User: How can a nanobody grip a site where exposed leucine, proline and methionine lie among charged and polar groups? It has to cover the greasy part without stranding the rest. The target is TolA from Xanthomonadaceae.

Target sequence: MTAAAATAQPTAGQGGTNTDLSAKYAAAIQQKVLAQWVRPPSVPPGQKCSINIRQLPGGTVMEAKVAPGCPYDEAGQRSIEAAVLSAQPLPYRGFESVFQRNLTFVFTPQD

Starting nanobody: QVQLVESGGGSVQAGGSLRLSCAASGVTISTLVVGWFRQAPGKQREFVAAIPPSGGTTYYADSVKGRFTITRDNAKNTMYLQMDSLKPEDTAVYYCNAWDKYSNDPDYDYWGQGTQVTVSS

Predicted structure:
Amino acid sequence: MTAAAATAQPTAGQGGTNTDLSAKYAAAIQQKVLAQWVRPPSVPPGQKCSINIRQLPGGTVMEAKVAPGCPYDEAGQRSIEAAVLSAQPLPYRGFESVFQRNLTFVFTPQD
Amino acid sequence: QVQLVESGGGSVQAGGSLRLSCAASGVTISTLVVGWFRQAPGKQREFVAAIPPSGGTTYYADSVKGRFTITRDNAKNTMYLQMDSLKPEDTAVYYCNAWDKYSNDPDYDYWGQGTQVTVSS
């Protein structure tokens, strides 16, 4: 099974230490979401799909919706939405200063 | 200037009820997600409840489900938290919060100054 890469989009650039913590936050989300993803056979390697996540402080997900232009079929799209929902609560403790209510998460299946 | 002002806090015995209010001025909450958070002494601020602007599901922390009810009155630009079956563990400063569901801009993420709730056993 090829693990997908995932990225959180920060709201605005921050100096030094916050940049490190933002990267750790993104990695923690990526790890938790990818652990829940059951990749369908129809999802090809190397194809990116973005998902927009609206969350509450504490990591509860209000909405997980595939962004326009995703090349995955319906099964692929549902699988990534399910992975995000199954990963809640998303990482929050220790990340309060870099928390974002709105995330864009990019799935990139690796070979 | 945007202000969120909490009221309705106080002391109550376990099993009792309180109703918190949060009145907003300088911003219209009808298009915002509105919610409540709390912070107990020595602990991190934690989510309690939220209600989206339209069509959305209300959300509650597991520790308050079935006991707390969040509502909003857009005409009065006010949100409420009805707290029933209160426990000593609910003792905290309660903060109201309003934010734009689709923006990460901190200029659209508004907080009150808090109201104390104390629940005696």

Reply: The structures and binding changes here are all computed predictions, not observations. Numbering runs sequentially along each chain, without an antibody scheme, and every mutation is in the nanobody.

Initially, framework Phe37 rests on TolA Pro57, while Phe47 and CDR2's Ala50 and Tyr59 meet TolA Leu56. CDR3 reaches TolA Arg54, Glu63 and Gln100 through Asn102. Each variant is compared with the parent, the best design so far.

User: What do p.Lys101Gln, p.Tyr102Ser and p.Asn104Met do in CDR3?

Reply: Predicted binding is much weaker. In the parent, Lys101 forms a salt bridge with TolA Glu63, Tyr102 lies against TolA Arg54, and Asn104 hydrogen-bonds to TolA Gln100, Arg101 and Asn102. The variant has no reliable pose, so lost charge and hydrogen bonding are only plausible causes.

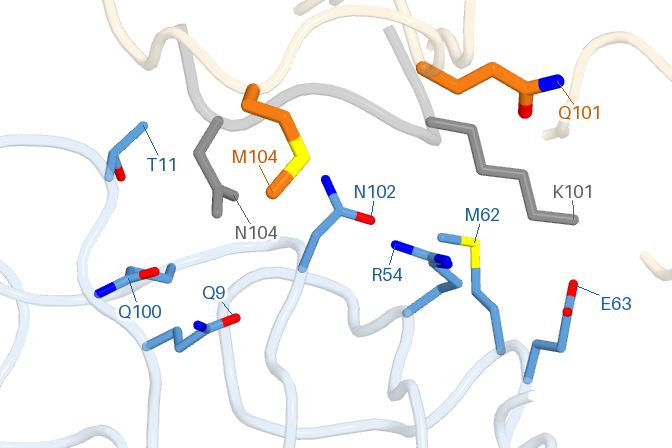
Mutations p.Asn104Met and p.Lys101Gln on the parent's pose near TolA Glu63 and Asn102, with old side chains gray, new ones orange and target residues blue. Here and below, any dashes link polar atoms that lie close in one sampled model; some don't hold up in repeat predictions, and the text doesn't count them.

User: And p.Lys101Pro, p.Asn104Arg and p.Asp105Ser?

Reply: Predicted affinity falls sharply, leaving the parent unchanged. Asp105 has no steady contact to lose, but Lys101 bonds through its backbone to TolA Asn102. Proline could distort that backbone, and arginine may not fit Asn104's place, though the new arrangement is uncertain.

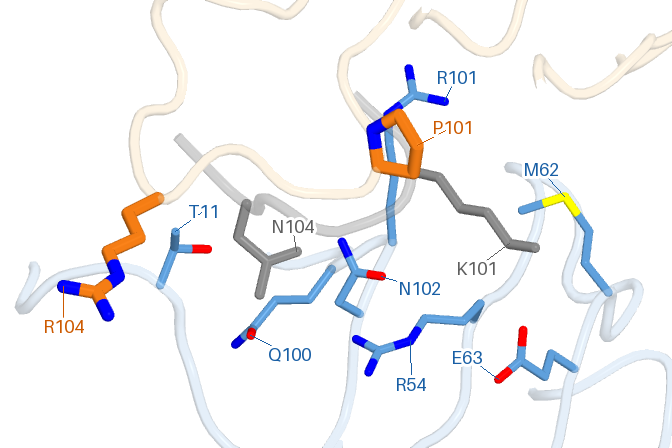
Mutations p.Asn104Arg and p.Lys101Pro on the parent's pose near TolA Glu63 and Asn102.

User: What about p.Thr57Lys in CDR2 with p.Lys101Tyr?

Reply: Computed binding goes up, and this becomes the parent. Tyr101 trades the salt bridge to TolA Glu63 for a hydrogen bond, keeps the contacts with TolA Arg54 and Asn102, and adds TolA Met62. A ring with a polar tip seems suited to this mixed surface. Position 57 makes no steady contact either way, but its contribution cannot be separated.

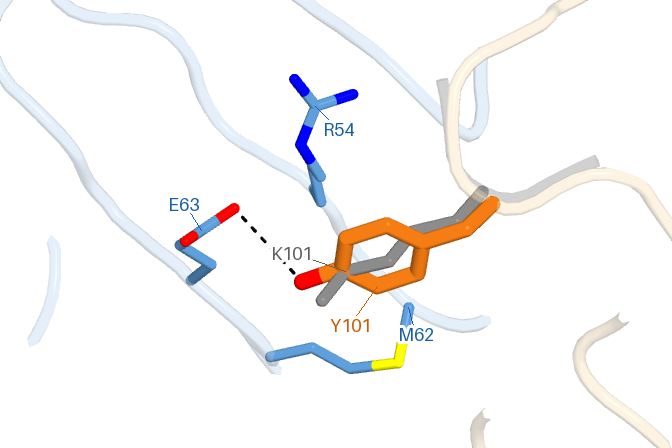
Mutation p.Lys101Tyr beside TolA Arg54, Met62 and Glu63.

User: How do p.Trp99Tyr and p.Tyr101Trp fare in CDR3?

Reply: The pair is predicted to be deleterious. Trp99 spans TolA Leu56 and Arg101, whereas tyrosine reaches only the arginine. Trp101 lies against TolA Arg54, Met62 and Glu63 and gains a backbone bond to Arg54, but loses the hydrogen bond to Glu63. Either loss could matter.

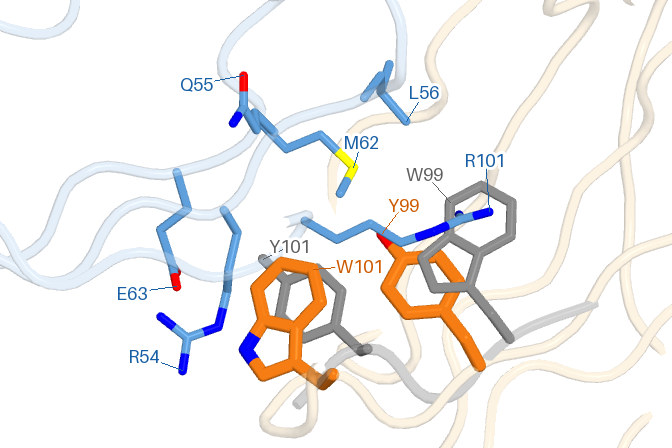
Mutations p.Tyr101Trp and p.Trp99Tyr among TolA Arg54, Leu56, Glu63 and Arg101.

User: What follows from p.Ser103Gly and p.Asn104Glu?

Reply: Computed binding drops steeply. The parent's Ser103 backbone bonds to TolA Asn102, and Asn104 to the backbone of TolA Arg101 and Asn102. No dependable pose emerges, but glycine may loosen the loop, and glutamate lacks asparagine's hydrogen-donating amide.

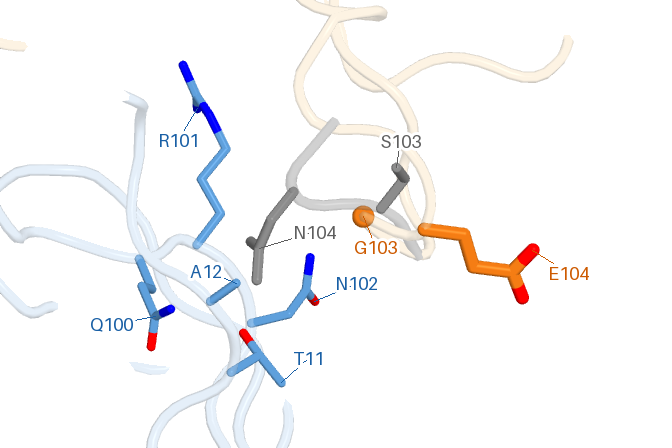
Mutations p.Asn104Glu and p.Ser103Gly on the parent's pose near TolA Arg101 and Asn102.

User: And p.Asn97Glu with p.Asp109Glu, at the ends of CDR3?

Reply: They are predicted to be neutral, so the parent stays. Position 97 exchanges a hydrogen bond to TolA Arg101 for a salt bridge, and position 109 keeps its bridge to that arginine. The cost of stripping water from another charge may offset the attraction.

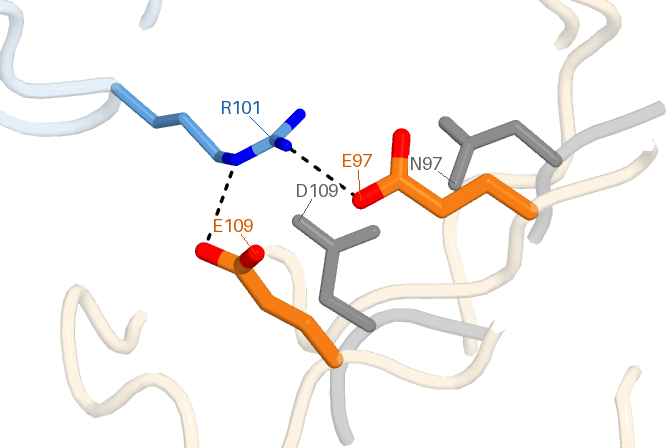
Mutations p.Asp109Glu and p.Asn97Glu around TolA Arg101.

User: What happens with p.Tyr59Ile and p.Tyr101Asn?

Reply: Predicted affinity falls a long way. The parent's Tyr59 covers TolA Leu56, Thr60 and Met62, and its Tyr101 covers TolA Arg54 and Met62. Removing both rings may sacrifice too much packing, although the variant cannot be placed reliably.

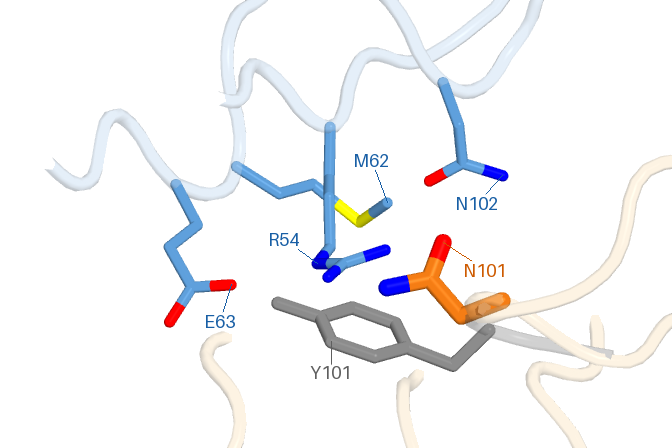
Mutation p.Tyr101Asn on the parent's pose near TolA Arg54, Met62 and Glu63.

User: How about p.Ala50Phe, p.Tyr101Met and p.Asn104Thr?

Reply: Predicted binding is weaker, with the geometry unresolved. Ala50 only grazes TolA Leu56, yet phenylalanine could overfill that space. Methionine lacks Tyr101's hydroxyl for TolA Glu63, and threonine may not reach Asn104's partners.

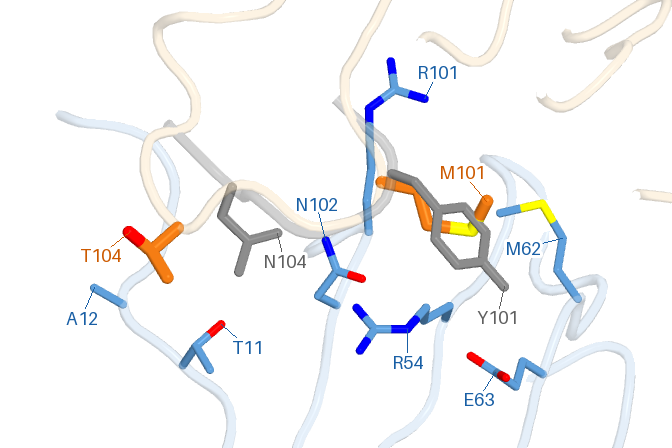
Mutations p.Tyr101Met and p.Asn104Thr on the parent's pose near TolA Glu63 and Asn102.

User: And p.Tyr59Val, p.Trp99Gln and p.Asn104Thr?

Reply: This set is predicted to be strongly deleterious. It removes aromatic rings that lie on TolA Leu56, along with the amide that bonds to TolA's backbone. Without a trustworthy pose or separate variants, the blame cannot be divided.

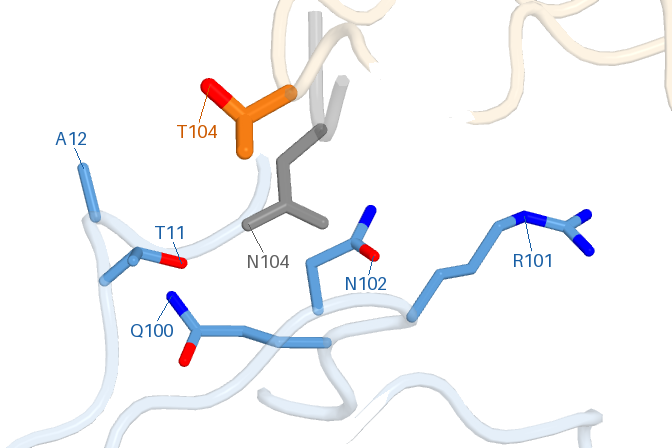
Mutation p.Asn104Thr on the parent's pose near TolA Gln100, Arg101 and Asn102.

User: What does p.Trp99Gly do alone?

Reply: Predicted binding is much stronger, making this the parent. Tryptophan lies against TolA Leu56 and Arg101, while glycine merely brushes the arginine. Elsewhere, CDR1's Val33 gains TolA Met62, framework Gln44 gains TolA Arg93, and Phe47 gains TolA Thr60. Meanwhile Tyr59 leaves TolA Leu56, Tyr102 stops packing against TolA Arg54, and Tyr101 loses its hydrogen bond to TolA Glu63. The likely inference is that the bulky ring, despite its own contacts, keeps the nanobody from settling into a better fit.

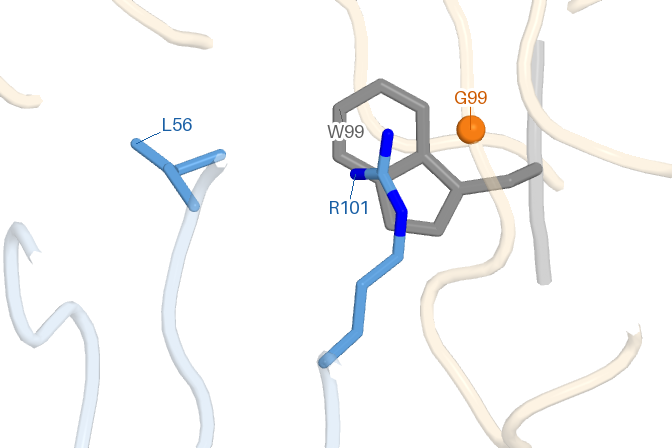
Mutation p.Trp99Gly beside TolA Leu56 and Arg101.

User: What about p.Gly56Asp and p.Lys57Thr in CDR2, with p.Tyr108Ser in CDR3?

Reply: Computed binding goes down sharply. Positions 56 and 57 have no steady contact before or after. Serine loses Tyr108's faint touch on TolA Arg101, while Asn104 gains a hydrogen bond to TolA Asn102. These contacts do not explain so large a fall.

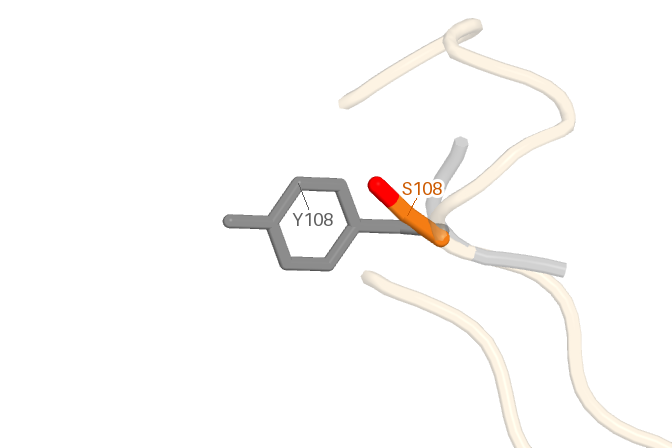
Mutation p.Tyr108Ser, with no TolA residue near enough to draw.

User: And p.Val34Leu in CDR1, with p.Lys57Arg and p.Tyr59Ile?

Reply: Predicted affinity rises, and all three carry forward. Ile59 keeps tyrosine's packing against TolA Met62 but loses the hydrogen bond to its backbone. Arg57 now grazes that methionine, and the nanobody's Ala50 and Pro52 close onto it as Tyr101 leaves it. Position 34 still makes no steady contact. CDR2 may enclose the methionine better, though no single mutation earns the credit.

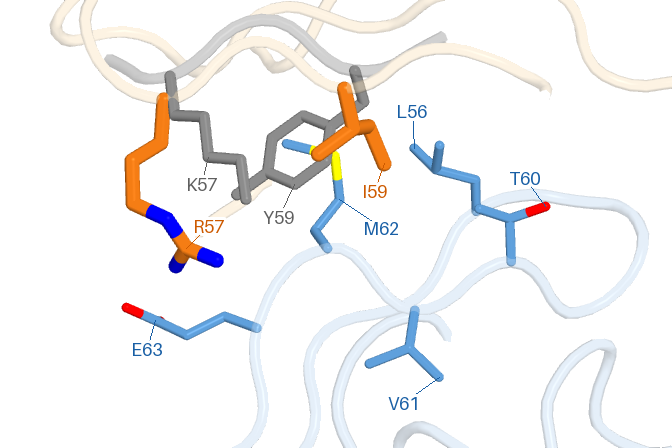
Mutations p.Tyr59Ile and p.Lys57Arg near TolA Leu56, Thr60 and Met62.

User: How do p.Gly99Trp, p.Tyr101Glu and p.Tyr108Gly fare?

Reply: Predicted binding is far weaker, and the new contacts are uncertain. The parent's Gly99 and Tyr108 only skim TolA Arg101, while Tyr101 rests on TolA Arg54. Restored bulk at 99 may undo the fit, and glutamate may replace the ring poorly, even beside an arginine.

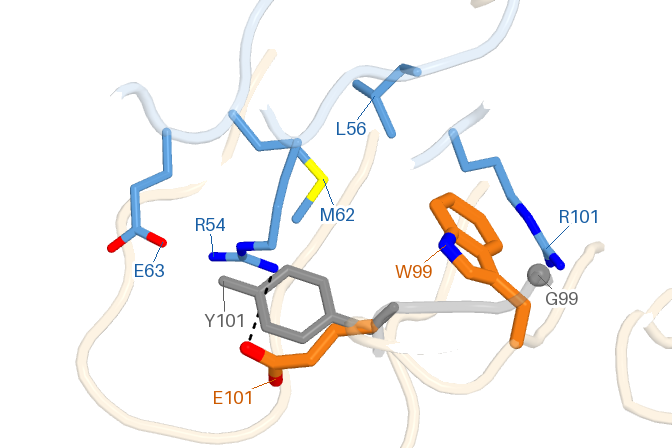
Mutations p.Tyr101Glu and p.Gly99Trp near TolA Arg54, Leu56 and Arg101.

User: What of p.Tyr102Leu with p.Ser103Glu?

Reply: Predicted affinity falls. Position 102 still lightly touches TolA Arg54 and Asn102, and position 103 keeps its backbone bond to the latter. Local contacts explain little, but Val33 loses TolA Leu56, suggesting a wider shift.

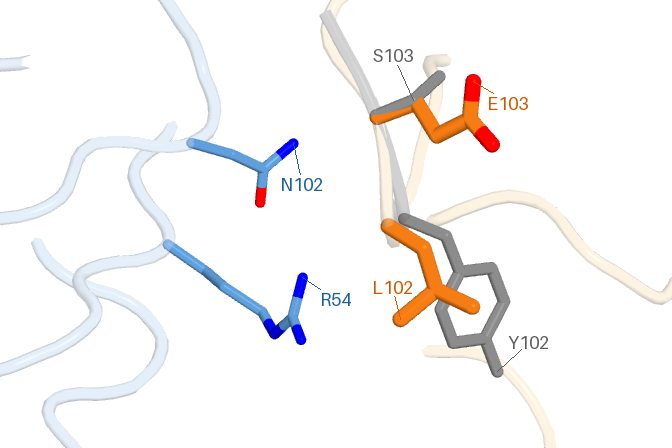
Mutations p.Ser103Glu and p.Tyr102Leu beside TolA Arg54 and Asn102.

User: And p.Asn97Gly, p.Gly99Leu and p.Tyr108Leu?

Reply: Together they are predicted to be highly deleterious. All three parent residues meet TolA Arg101, Asn97 through a hydrogen bond. Glycine removes that amide and Leu99 may crowd the site, but there is no firm pose to confirm this.

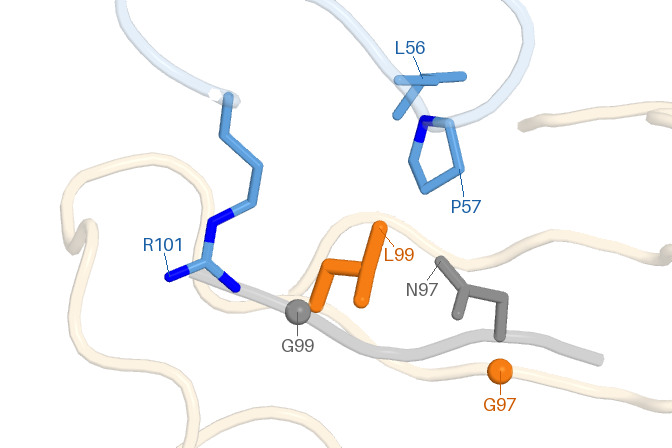
Mutations p.Gly99Leu and p.Asn97Gly near TolA Leu56, Pro57 and Arg101.

User: What do p.Gly99Arg and p.Asn104Asp give?

Reply: Computed binding goes down greatly, with no settled pose. Arg99 would bring bulk and like charge to where glycine brushes TolA Arg101. Aspartate keeps Asn104's shape but lacks its side-chain donor for TolA's backbone. Either could be responsible.

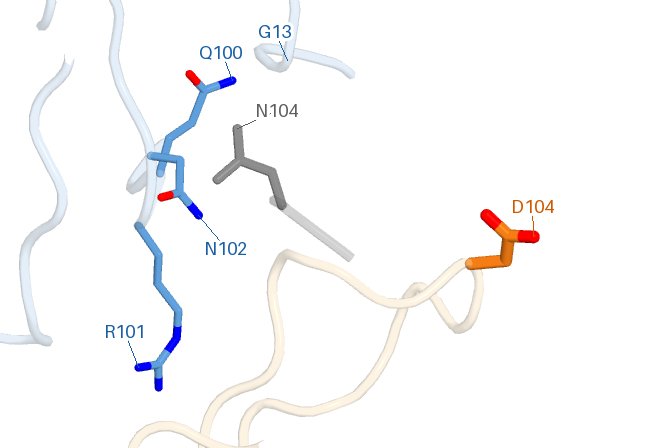
Mutation p.Asn104Asp on the parent's pose near TolA Gln100, Arg101 and Asn102.

User: How about p.Arg57Phe?

Reply: Predicted affinity is about level, so Arg57 stays. Phenylalanine sits against TolA Met62, which arginine only grazes. Extra packing here apparently brings no net gain.

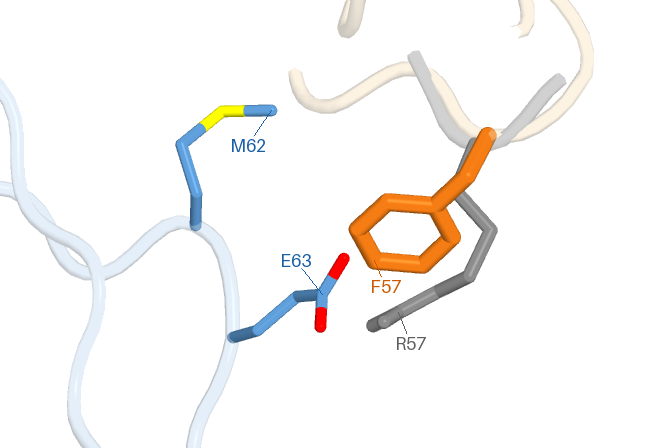
Mutation p.Arg57Phe beside TolA Met62 and Glu63.

User: And p.Ala50Pro, p.Tyr102Arg and p.Asp109Gly?

Reply: Predicted binding is much weaker. Glycine cannot keep Asp109's salt bridge to TolA Arg101. Proline may disturb Ala50's fit against TolA Leu56 and Met62, and Arg102 may repel TolA Arg54, which Tyr102 skims. The variant's placement is too uncertain to say more.

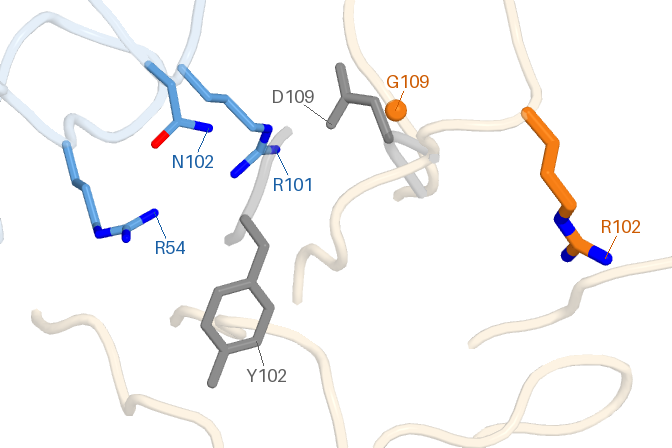
Mutations p.Tyr102Arg and p.Asp109Gly on the parent's pose near TolA Arg54, Arg101 and Asn102.

User: Which design comes out best, and what does this target want?

Reply: The best carries p.Val34Leu, p.Thr57Arg, p.Tyr59Ile, p.Trp99Gly and p.Lys101Tyr. Its predicted binding is much stronger than the starting nanobody's, and its interface is modelled with confidence.

Final sequence: QVQLVESGGGSVQAGGSLRLSCAASGVTISTLVLGWFRQAPGKQREFVAAIPPSGGRTIYADSVKGRFTITRDNAKNTMYLQMDSLKPEDTAVYYCNAGDYYSNDPDYDYWGQGTQVTVSS

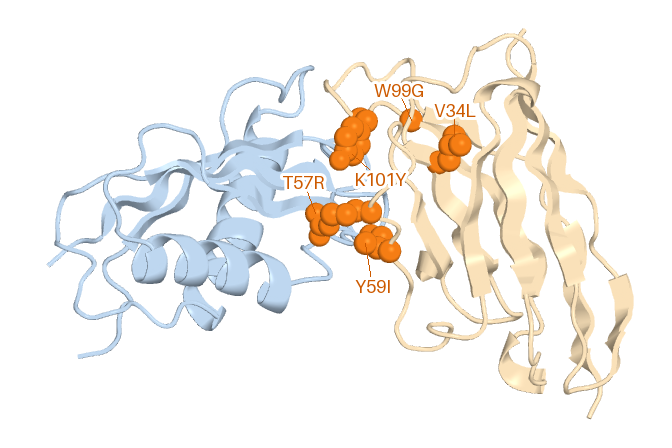
The whole final complex, with TolA pale blue, the nanobody pale orange and side chains that differ from the start as orange spheres.

The predictions favor compact nonpolar side chains around TolA Met62, supplied by the nanobody's Val33, Ala50, Pro52 and Ile59. The framework also contributes: aromatic Phe47 covers TolA Leu56 and Thr60, Phe37 and Trp111 cover TolA Pro57, and Gln44 meets TolA Arg93.

In CDR3, they favor glycine at 99, the only improvement isolated by a single mutation, and tyrosine at 101 against TolA Arg54. The backbone at 101 and 103, together with Asn104, hydrogen-bonds to TolA Asn102. Asn97 and Asp109 give TolA Arg101 polar and acidic partners, and a pair of glutamates serves about equally well.

They argue against restoring bulk at 99, replacing Asn104 or Tyr101, or removing the partners of TolA Arg101, although those warnings rest mainly on combined mutations. Overall, they favor leaving room for the whole surface to fit over enlarging any one contact.